# Designing a minibinder for phosphoheptose isomerase

Let's begin with a histidine. It sits on a helix of our target, bacterial phosphoheptose isomerase, and its ring offers a partner both a flat face and a hydrogen bond. Every structure and binding effect we discuss is computed, and none is measured.

Here is the target: MEQWTKKALLLRQNDKTLFFAGNGASASMASHFSADVAKNAGIRTWVFTDPALLTAVSNDLSYEDSYAEPIKWFMKGGDMLVAISSSGNSPNIVRAVKSALQQGGTVVTLSGMREDNSIRQLGHLNFYLPGNTYGLAETGHAAILHYWMDTIEK

And here is our starting binder, 78 residues long: SSAEKFLAAIMSGDPKLSIIARAILRDLMEGEPLDEATKEEIKAEHPDAADKVDEVFEYGEGAQEFFNSIQVDDNDNQ

A model of the two together, with the target as the first chain:
Amino acid sequence: MEQWTKKALLLRQNDKTLFFAGNGASASMASHFSADVAKNAGIRTWVFTDPALLTAVSNDLSYEDSYAEPIKWFMKGGDMLVAISSSGNSPNIVRAVKSALQQGGTVVTLSGMREDNSIRQLGHLNFYLPGNTYGLAETGHAAILHYWMDTIEK
Amino acid sequence: SSAEKFLAAIMSGDPKLSIIARAILRDLMEGEPLDEATKEEIKAEHPDAADKVDEVFEYGEGAQEFFNSIQVDDNDNQ
Repeated sequence: MEQWTKKALLLRQNDKTLFFAGNGASASMASHFSADVAKNAGIRTWVFTDPALLTAVSNDLSYEDSYAEPIKWFMKGGDMLVAISSSGNSPNIVRAVKSALQQGGTVVTLSGMREDNSIRQLGHLNFYLPGNTYGLAETGHAAILHYWMDTIEK
Repeated sequence: SSAEKFLAAIMSGDPKLSIIARAILRDLMEGEPLDEATKEEIKAEHPDAADKVDEVFEYGEGAQEFFNSIQVDDNDNQ
């Protein structure tokens, strides 16, 4: 946790952008915390779930590239991605993480279910919640994000 | 589950529930014991919400093993 707080404060200091990505309930968390971090921590944040952007990329390329492709367009070196996937294996989230690493970004992951899941192996800082249900993974991820938000709030 | 009830308190539209739940979450994530001394500190810290502390504290106690199970991998040196 302390390392994430330090990295987030450096983002603010260096005028970098924080991206969030997730699917389903994790997309809702991504949007919610993107707004909270911008409003309460003064860090520039972004999500890729605008209907025009999401439907154009998904329709013209693939859903697996739905976040990875916009990351290539908008992410710069020193930016951060927070990737949220209960399974840790969602193809569009795995590709988003790989794309962010290629852009020179710092990657934080929130995962659960299998201990050997893909995004847990790829991120610089990985939060893994052991559990067999999406409800528990989502609950744990929301708690982590709320606690972390409180540590970076101005 | 206690963890789900605790999260509901964090996200509650009732600011008294939310502020108490966030204080307990801080202590859970920092490894502080959830004992009577901690409960009294939270009541003193938030006197306007002290009447919610017993309820939310029970949820936090029931969720403690769940939050202690979170594992953190730091690969910053790679």

That histidine is the target's His146. The binder's first two helices meet the helix that carries it, while a short binder strand, residues 71 to 74, runs along the target's strand from Leu125 to Leu129. Every swap is in the binder, and each design is made from the best design so far and compared with it.

## I70N and N75E

By the computation, I70N with N75E appears to compromise binding severely. Binder Ile70 rests against the target's Leu129 and Ile144, while Asn75 hydrogen-bonds to the backbone of target Gly123 and His124. The variant cannot be placed reliably. A polar amide probably suits that greasy patch poorly, though either swap could be responsible. We keep neither.

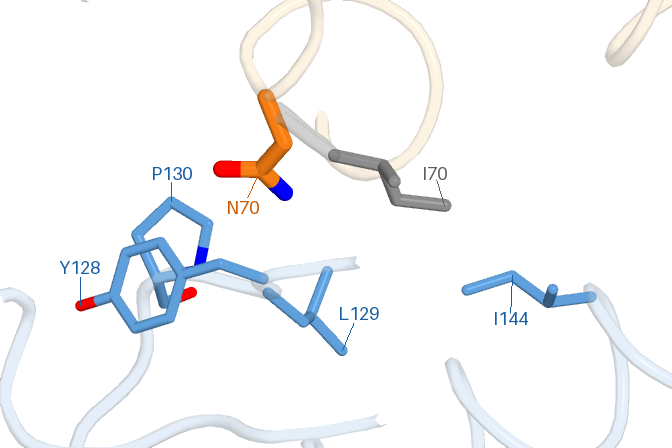
I70N overlaid on the earlier pose near target Leu129 and Ile144, with the old side chain gray, the new one orange and target residues blue. These views use one predicted model apiece and draw its polar contacts as dashes; only those that persist from model to model count as bonds in the text.

## R26L and M29H

With R26L and M29H, the binder may well bind less avidly, the model predicts. Both original residues, on the second helix, lean on the target's Tyr147. Long, flexible side chains may fit around that ring more easily than their replacements, but the new pose is too uncertain to tell. Both swaps go.

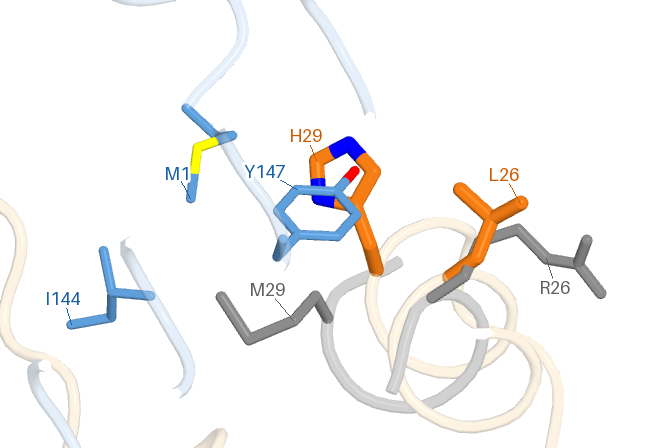
R26L and M29H overlaid on the earlier pose near target Ile144 and Tyr147.

## I10T and V72K

If I10T and V72K are introduced, the predicted verdict is a large impairment. Binder Ile10 touches target His146, and binder Val72 touches target Phe127. Both swaps put polar groups against a ring, a plausible cost, but no dependable pose emerges and we cannot divide the blame. We drop them.

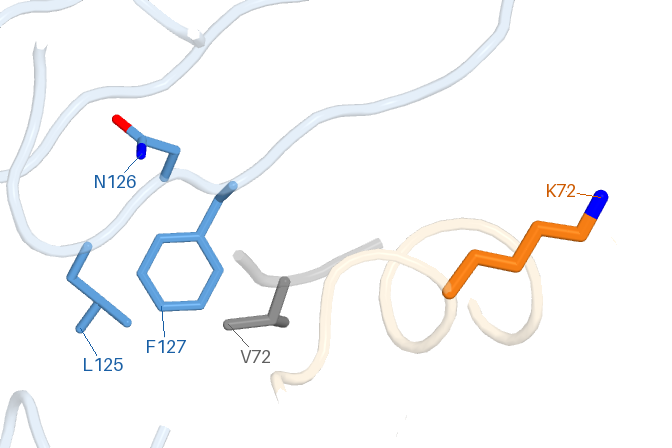
V72K overlaid on the earlier pose near target Leu125, Asn126 and Phe127.

## V72I

V72I appears to have no real effect on predicted binding. Like valine, isoleucine is hydrophobic and branched near the backbone, which suits a strand, and it meets the same target Phe127. Valine stays for now.

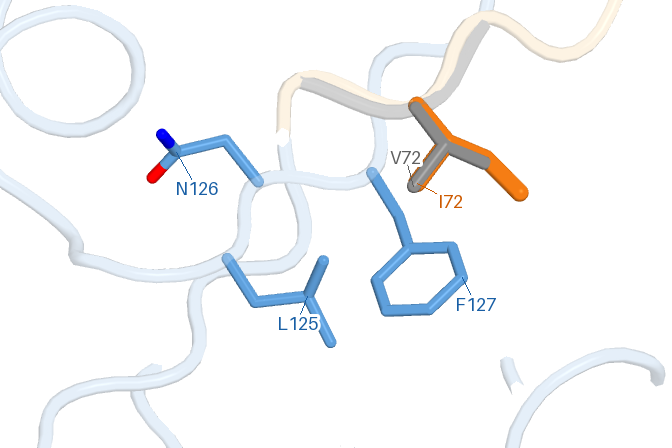
V72I beside target Leu125, Asn126 and Phe127.

## I10V

In the model, I10V appears to be neutral. The smaller valine still reaches target His146, and the binder's neighbouring Met11 now touches that ring too. Losing a carbon seems tolerable here, but we retain isoleucine.

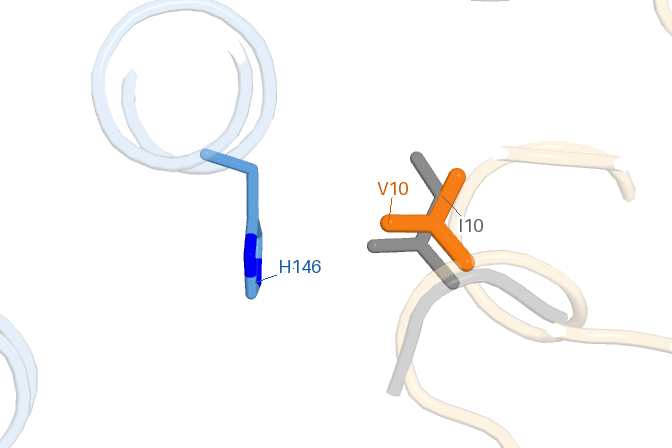
I10V beside target His146.

## F66M and S69W

With F66M and S69W, we expect the binder to bind far less avidly. On the fourth helix, binder Phe66 nestles among the target's Leu129, Leu136 and Gly140, and Ser69 sits against target Pro130. The variant has no trustworthy pose. Methionine may fill the hollow poorly, or tryptophan may crowd the proline. Neither is kept.

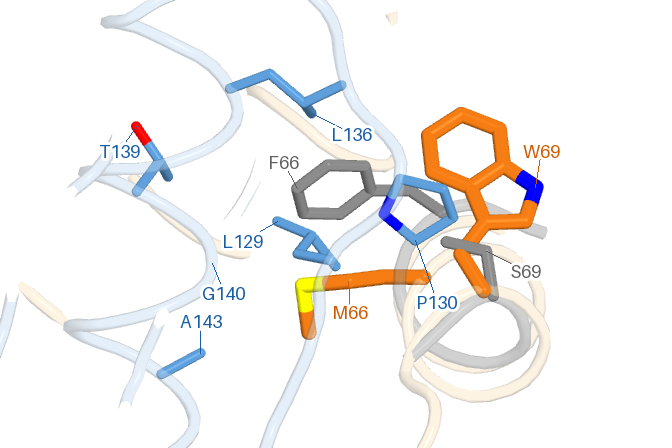
F66M and S69W overlaid on the earlier pose near target Leu129, Pro130, Leu136 and Gly140.

## Q71N

If Q71N is introduced, the computed verdict is impairment. Binder Gln71 hydrogen-bonds to target Arg120, lies against target Tyr128 and pairs with its backbone. Asparagine has the same amide on an arm one carbon shorter, so reach may matter, although the resulting pose is uncertain. Glutamine stays.

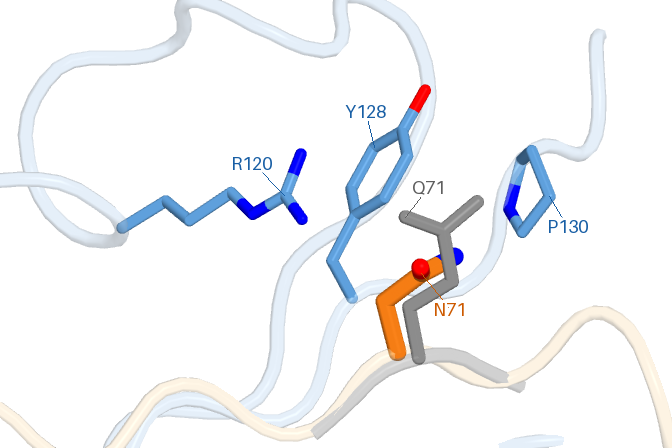
Q71N near target Arg120, Tyr128 and Pro130.

## E4Q and D76F

E4Q with D76F appears to improve predicted binding. In the binder's tail, Asp76 forms a salt bridge with target Lys7. Phenylalanine gives that up and settles among the target's Gln3, Lys7, Thr106, His124 and Leu125. Meanwhile, binder position 4 goes from grazing target Thr139 to resting against it. Burying the ring may outweigh an exposed charge pair, though the swaps are not tested apart. We carry both forward.

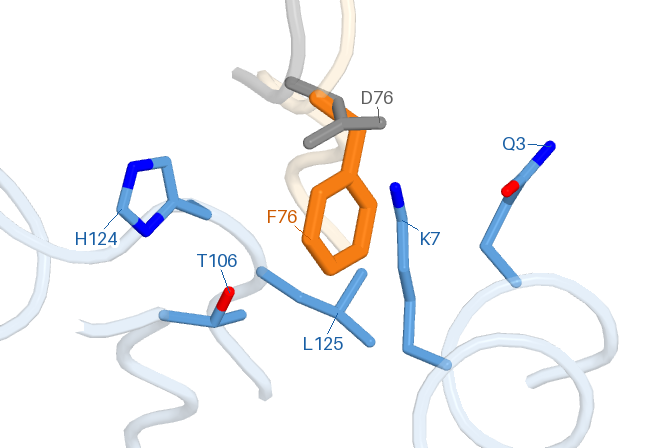
D76F among target Gln3, Lys7, Thr106, His124 and Leu125.

## R26K, V72I and N75K

By the computation, R26K, V72I and N75K together appear to boost binding. Binder Lys26 and Ile72 preserve the contacts with target Tyr147 and Phe127. Binder Lys75 stays paired with target His124, but exchanges the hydrogen bond to Gly123 for bonds to the target's Arg120 backbone and Asn126. Its longer reach is a tempting explanation, though unproven. All three join the best design so far.

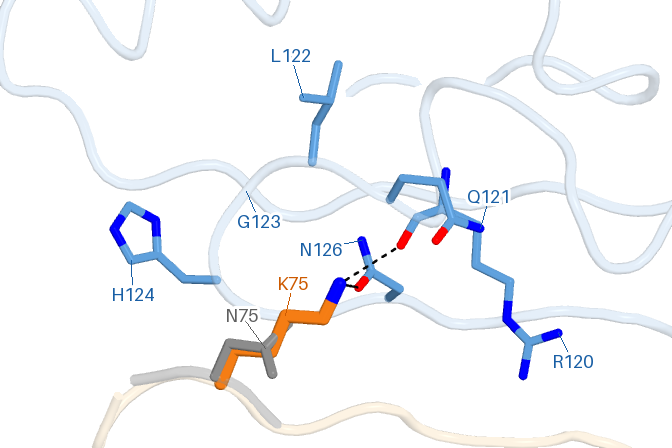
N75K beside target Arg120, Gly123, His124 and Asn126.

## R22N

With R22N, the binder may well bind far less avidly, according to the model. Binder Arg22, on the second helix, hydrogen-bonds to target His146 and forms a salt bridge with target Asp150. Asparagine makes no lasting contact. This lone swap suggests that arginine's length and charge matter greatly, and we keep arginine.

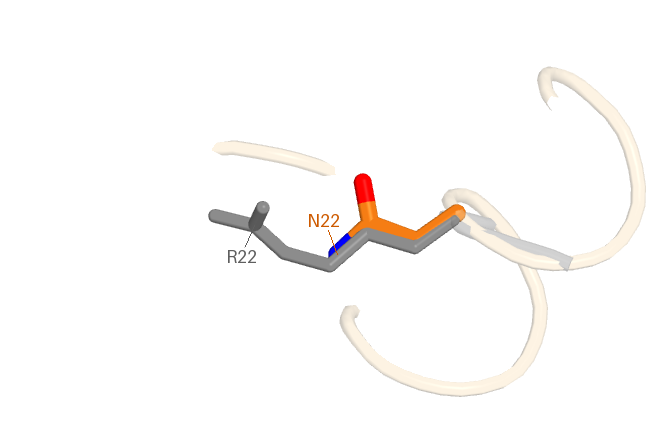
R22N with the old binder overlaid on the new pose, and no target residue near enough to draw.

## M29L and Q71E

If M29L and Q71E are introduced, the prediction is impairment. Binder Leu29 still meets target Tyr147, although binder Glu30 stops resting against it. Binder Glu71 turns the hydrogen bond with target Arg120 into a salt bridge. That sounds attractive, but binder Lys75 loses its bonds to the target's Arg120 backbone and Asn126, finding the Gln121 backbone instead. That exchange may be costly. We keep neither swap.

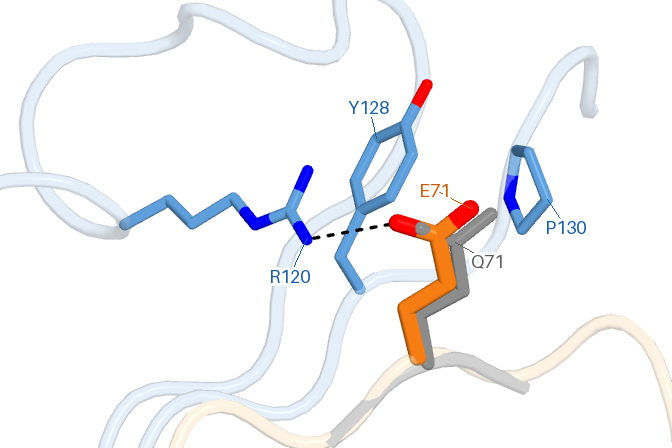
Q71E beside target Arg120, Tyr128 and Pro130.

## M29L, Q71E and N77S

M29L, Q71E and N77S appear to impair predicted binding. Binder position 77 has no stable contact as either asparagine or serine. Leu29 again touches target Tyr147, Glu71 bridges to target Arg120, and binder Lys75 shifts as before. Binder Leu25 also trades target His146 for Ala143. All three swaps are discarded.

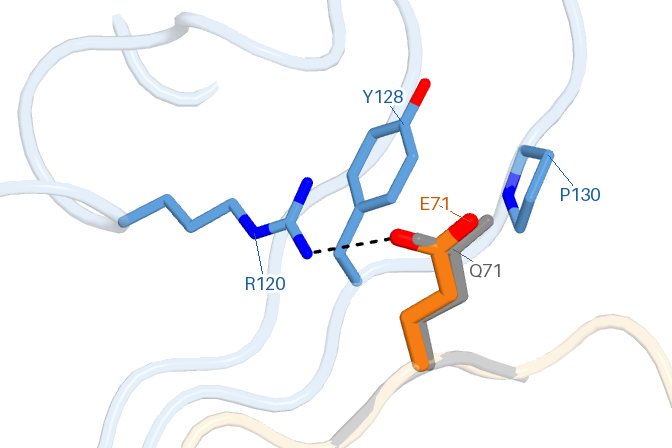
Q71E with the surrounding target residues Arg120, Tyr128 and Pro130.

## A3Q and F76A

In the model, A3Q with F76A appears to compromise binding badly. Binder position 3 only brushes the target, at Thr139 before and Leu136 after. Ala76 loses everything the phenylalanine held, including a backbone bond to target His124, and the binder's first helix shifts its contacts. The emptied pocket is the likelier cause, so we leave both positions unchanged.

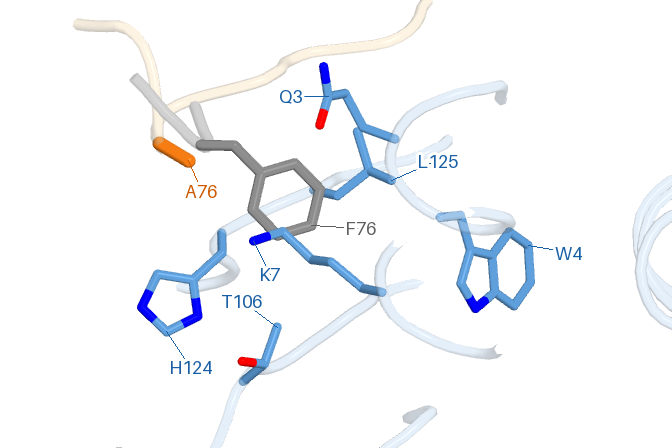
F76A near target Gln3, Lys7, Thr106, His124 and Leu125.

## S2D, K52L and Q71E

With S2D, K52L and Q71E, the binder is expected to bind less avidly. Binder positions 2 and 52 make no lasting contact, before or after. Glu71 forms its salt bridge with target Arg120, binder Lys75 again moves to the target's Gln121 backbone, and binder Phe76 loses its backbone bond to target His124. The disturbed tail may explain the result. Nothing carries forward.

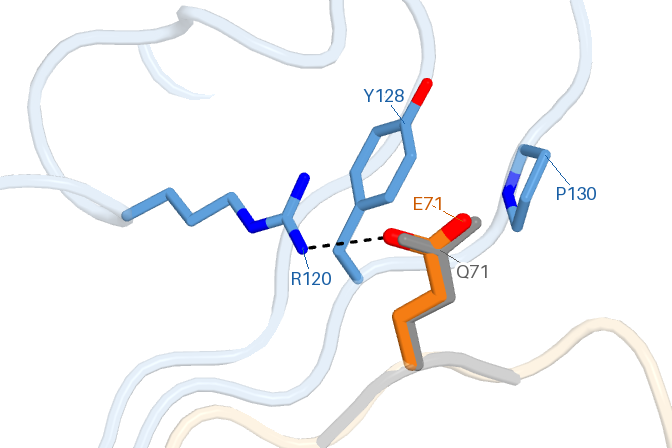
Q71E near target Arg120, Tyr128 and Pro130.

## M11E

If M11E is introduced, the computed verdict is improvement. Binder Met11, on the first helix, simply lies against target His146. Glutamate preserves that contact and adds a hydrogen bond to the ring. This swap comes alone, so it earns the credit, probably because a carboxylate is a good partner for a histidine NH. We adopt it.

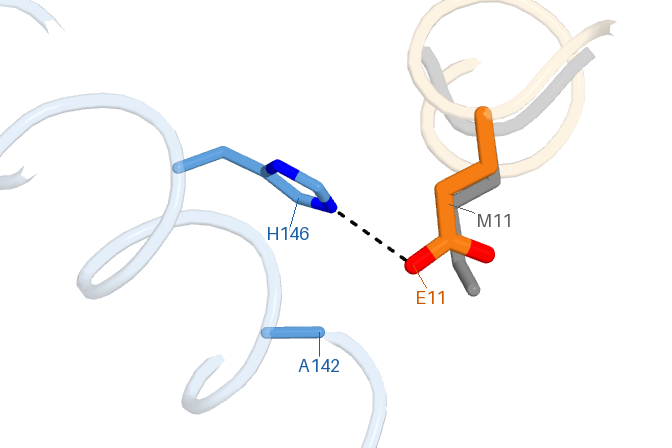
M11E beside target Ala142 and His146.

## D27P and Q71E

D27P with Q71E appears to leave predicted binding about the same. Binder position 27 stays out of steady contact, Glu71 bridges to target Arg120, and binder Met29 picks up target Ile144. This time binder Lys75 keeps its bonds. That fits the idea that the earlier losses involve the tail, although the other swaps and the background differ too. We keep neither.

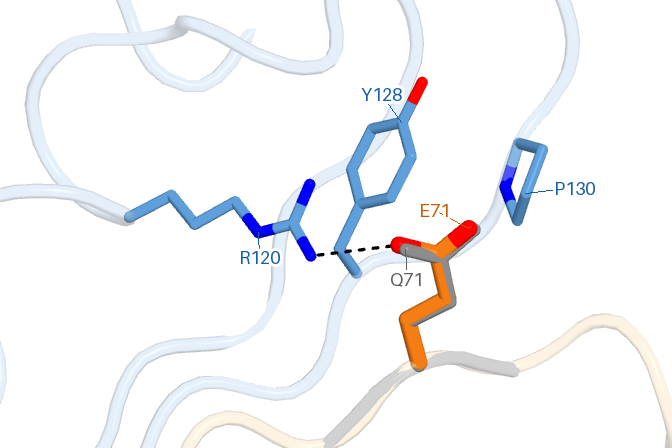
Q71E alongside target Arg120, Tyr128 and Pro130.

## M29L

By the computation, M29L alone appears to be neutral. Leucine takes over methionine's contact with target Tyr147, and binder Leu25 gains one with target Ala143. Either hydrophobic side chain seems to serve, which casts some suspicion on Q71E in their earlier pairings. Methionine stays.

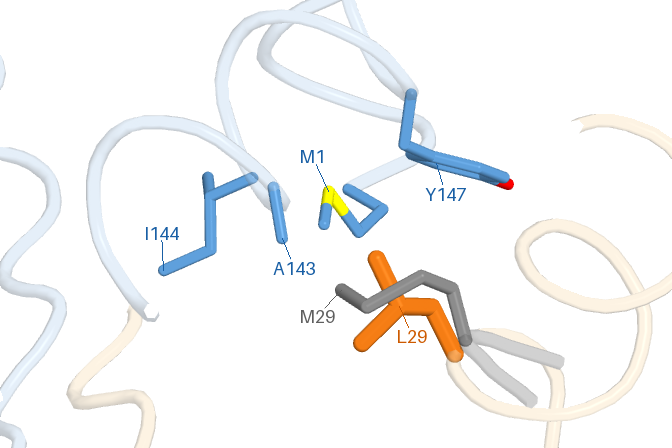
M29L near target Ala143, Ile144 and Tyr147.

## E58A

With E58A, the binder may well bind just as before, the model suggests. Neither glutamate nor alanine at this spot on the binder's fourth helix makes steady contact with the target, so little change makes sense. We retain glutamate.

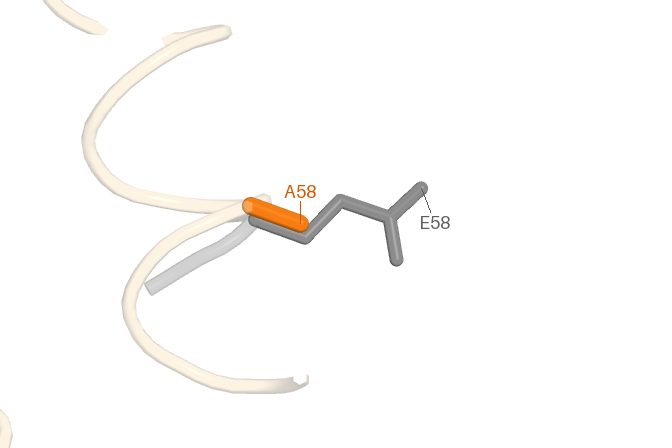
E58A, with no target residue near enough to draw.

## R22I, F67Y and F76M

If R22I, F67Y and F76M are introduced, the predicted verdict is severe impairment. Binder Ile22 abandons target His146 and Asp150 for Thr139, Ala142 and Ala143. Binder Tyr67 loses phenylalanine's contact with target Ala143, while Met76 stays in the pocket, exchanging target Thr106 for Trp4. The binder's first helix slips as well. Losing arginine could suffice, given R22N, but the others may contribute. None is kept.

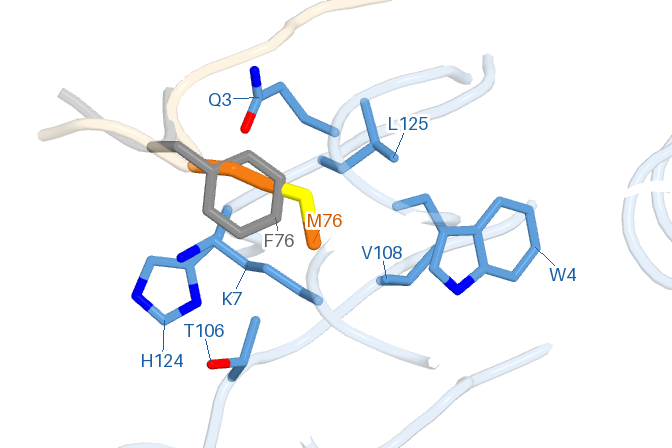
F76M among target Gln3, Trp4, Lys7, His124 and Leu125.

## The resulting design

Our best design overall carries E4Q, M11E, R26K, V72I, N75K and D76F. It is predicted to bind far better than the starting design, with a confidently modelled interface.

Here is its sequence: SSAQKFLAAIESGDPKLSIIARAILKDLMEGEPLDEATKEEIKAEHPDAADKVDEVFEYGEGAQEFFNSIQIDDKFNQ

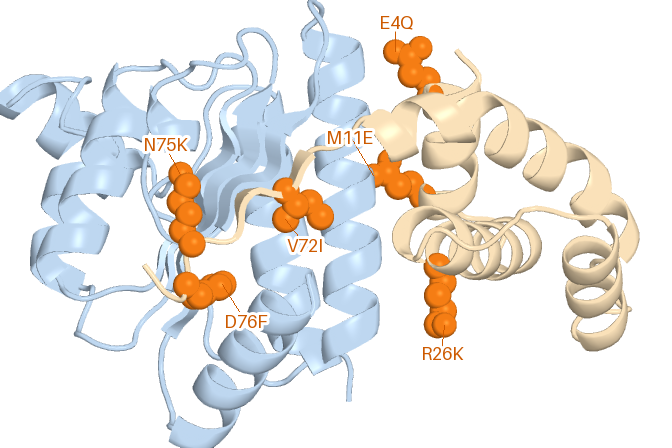
The whole final complex, with the target pale blue, the binder pale orange and side chains that differ from the start as orange spheres.

## What this target wants

Let's return to the histidine. Around target His146, the predictions favor a long, positive arginine at binder position 22, also reaching target Asp150, a glutamate at 11, and isoleucine or valine at 10. Target Tyr147 is covered by lysine or arginine at binder position 26 and methionine or leucine at 29.

In the middle, the favored designs keep binder Phe66, Phe67 and Ile70 against the hydrophobic surface around target Leu129, Ala143 and Ile144, with a small residue at 69. Along the strand, they preserve the backbone pairing, with glutamine at binder position 71 and valine or isoleucine at 72. In the tail, they favor Lys75 and a Phe76 that fills the pocket beside target His124 and Leu125, though both arrive with other swaps.

The predictions argue most directly against replacing binder Arg22 or shortening Gln71. More tentatively, they discourage shrinking Phe76 and putting polar side chains at 10, 70 or 72. And a new salt bridge is no guarantee: no design with Glu71 improves predicted binding, so we should always ask what happens to the neighbouring contacts.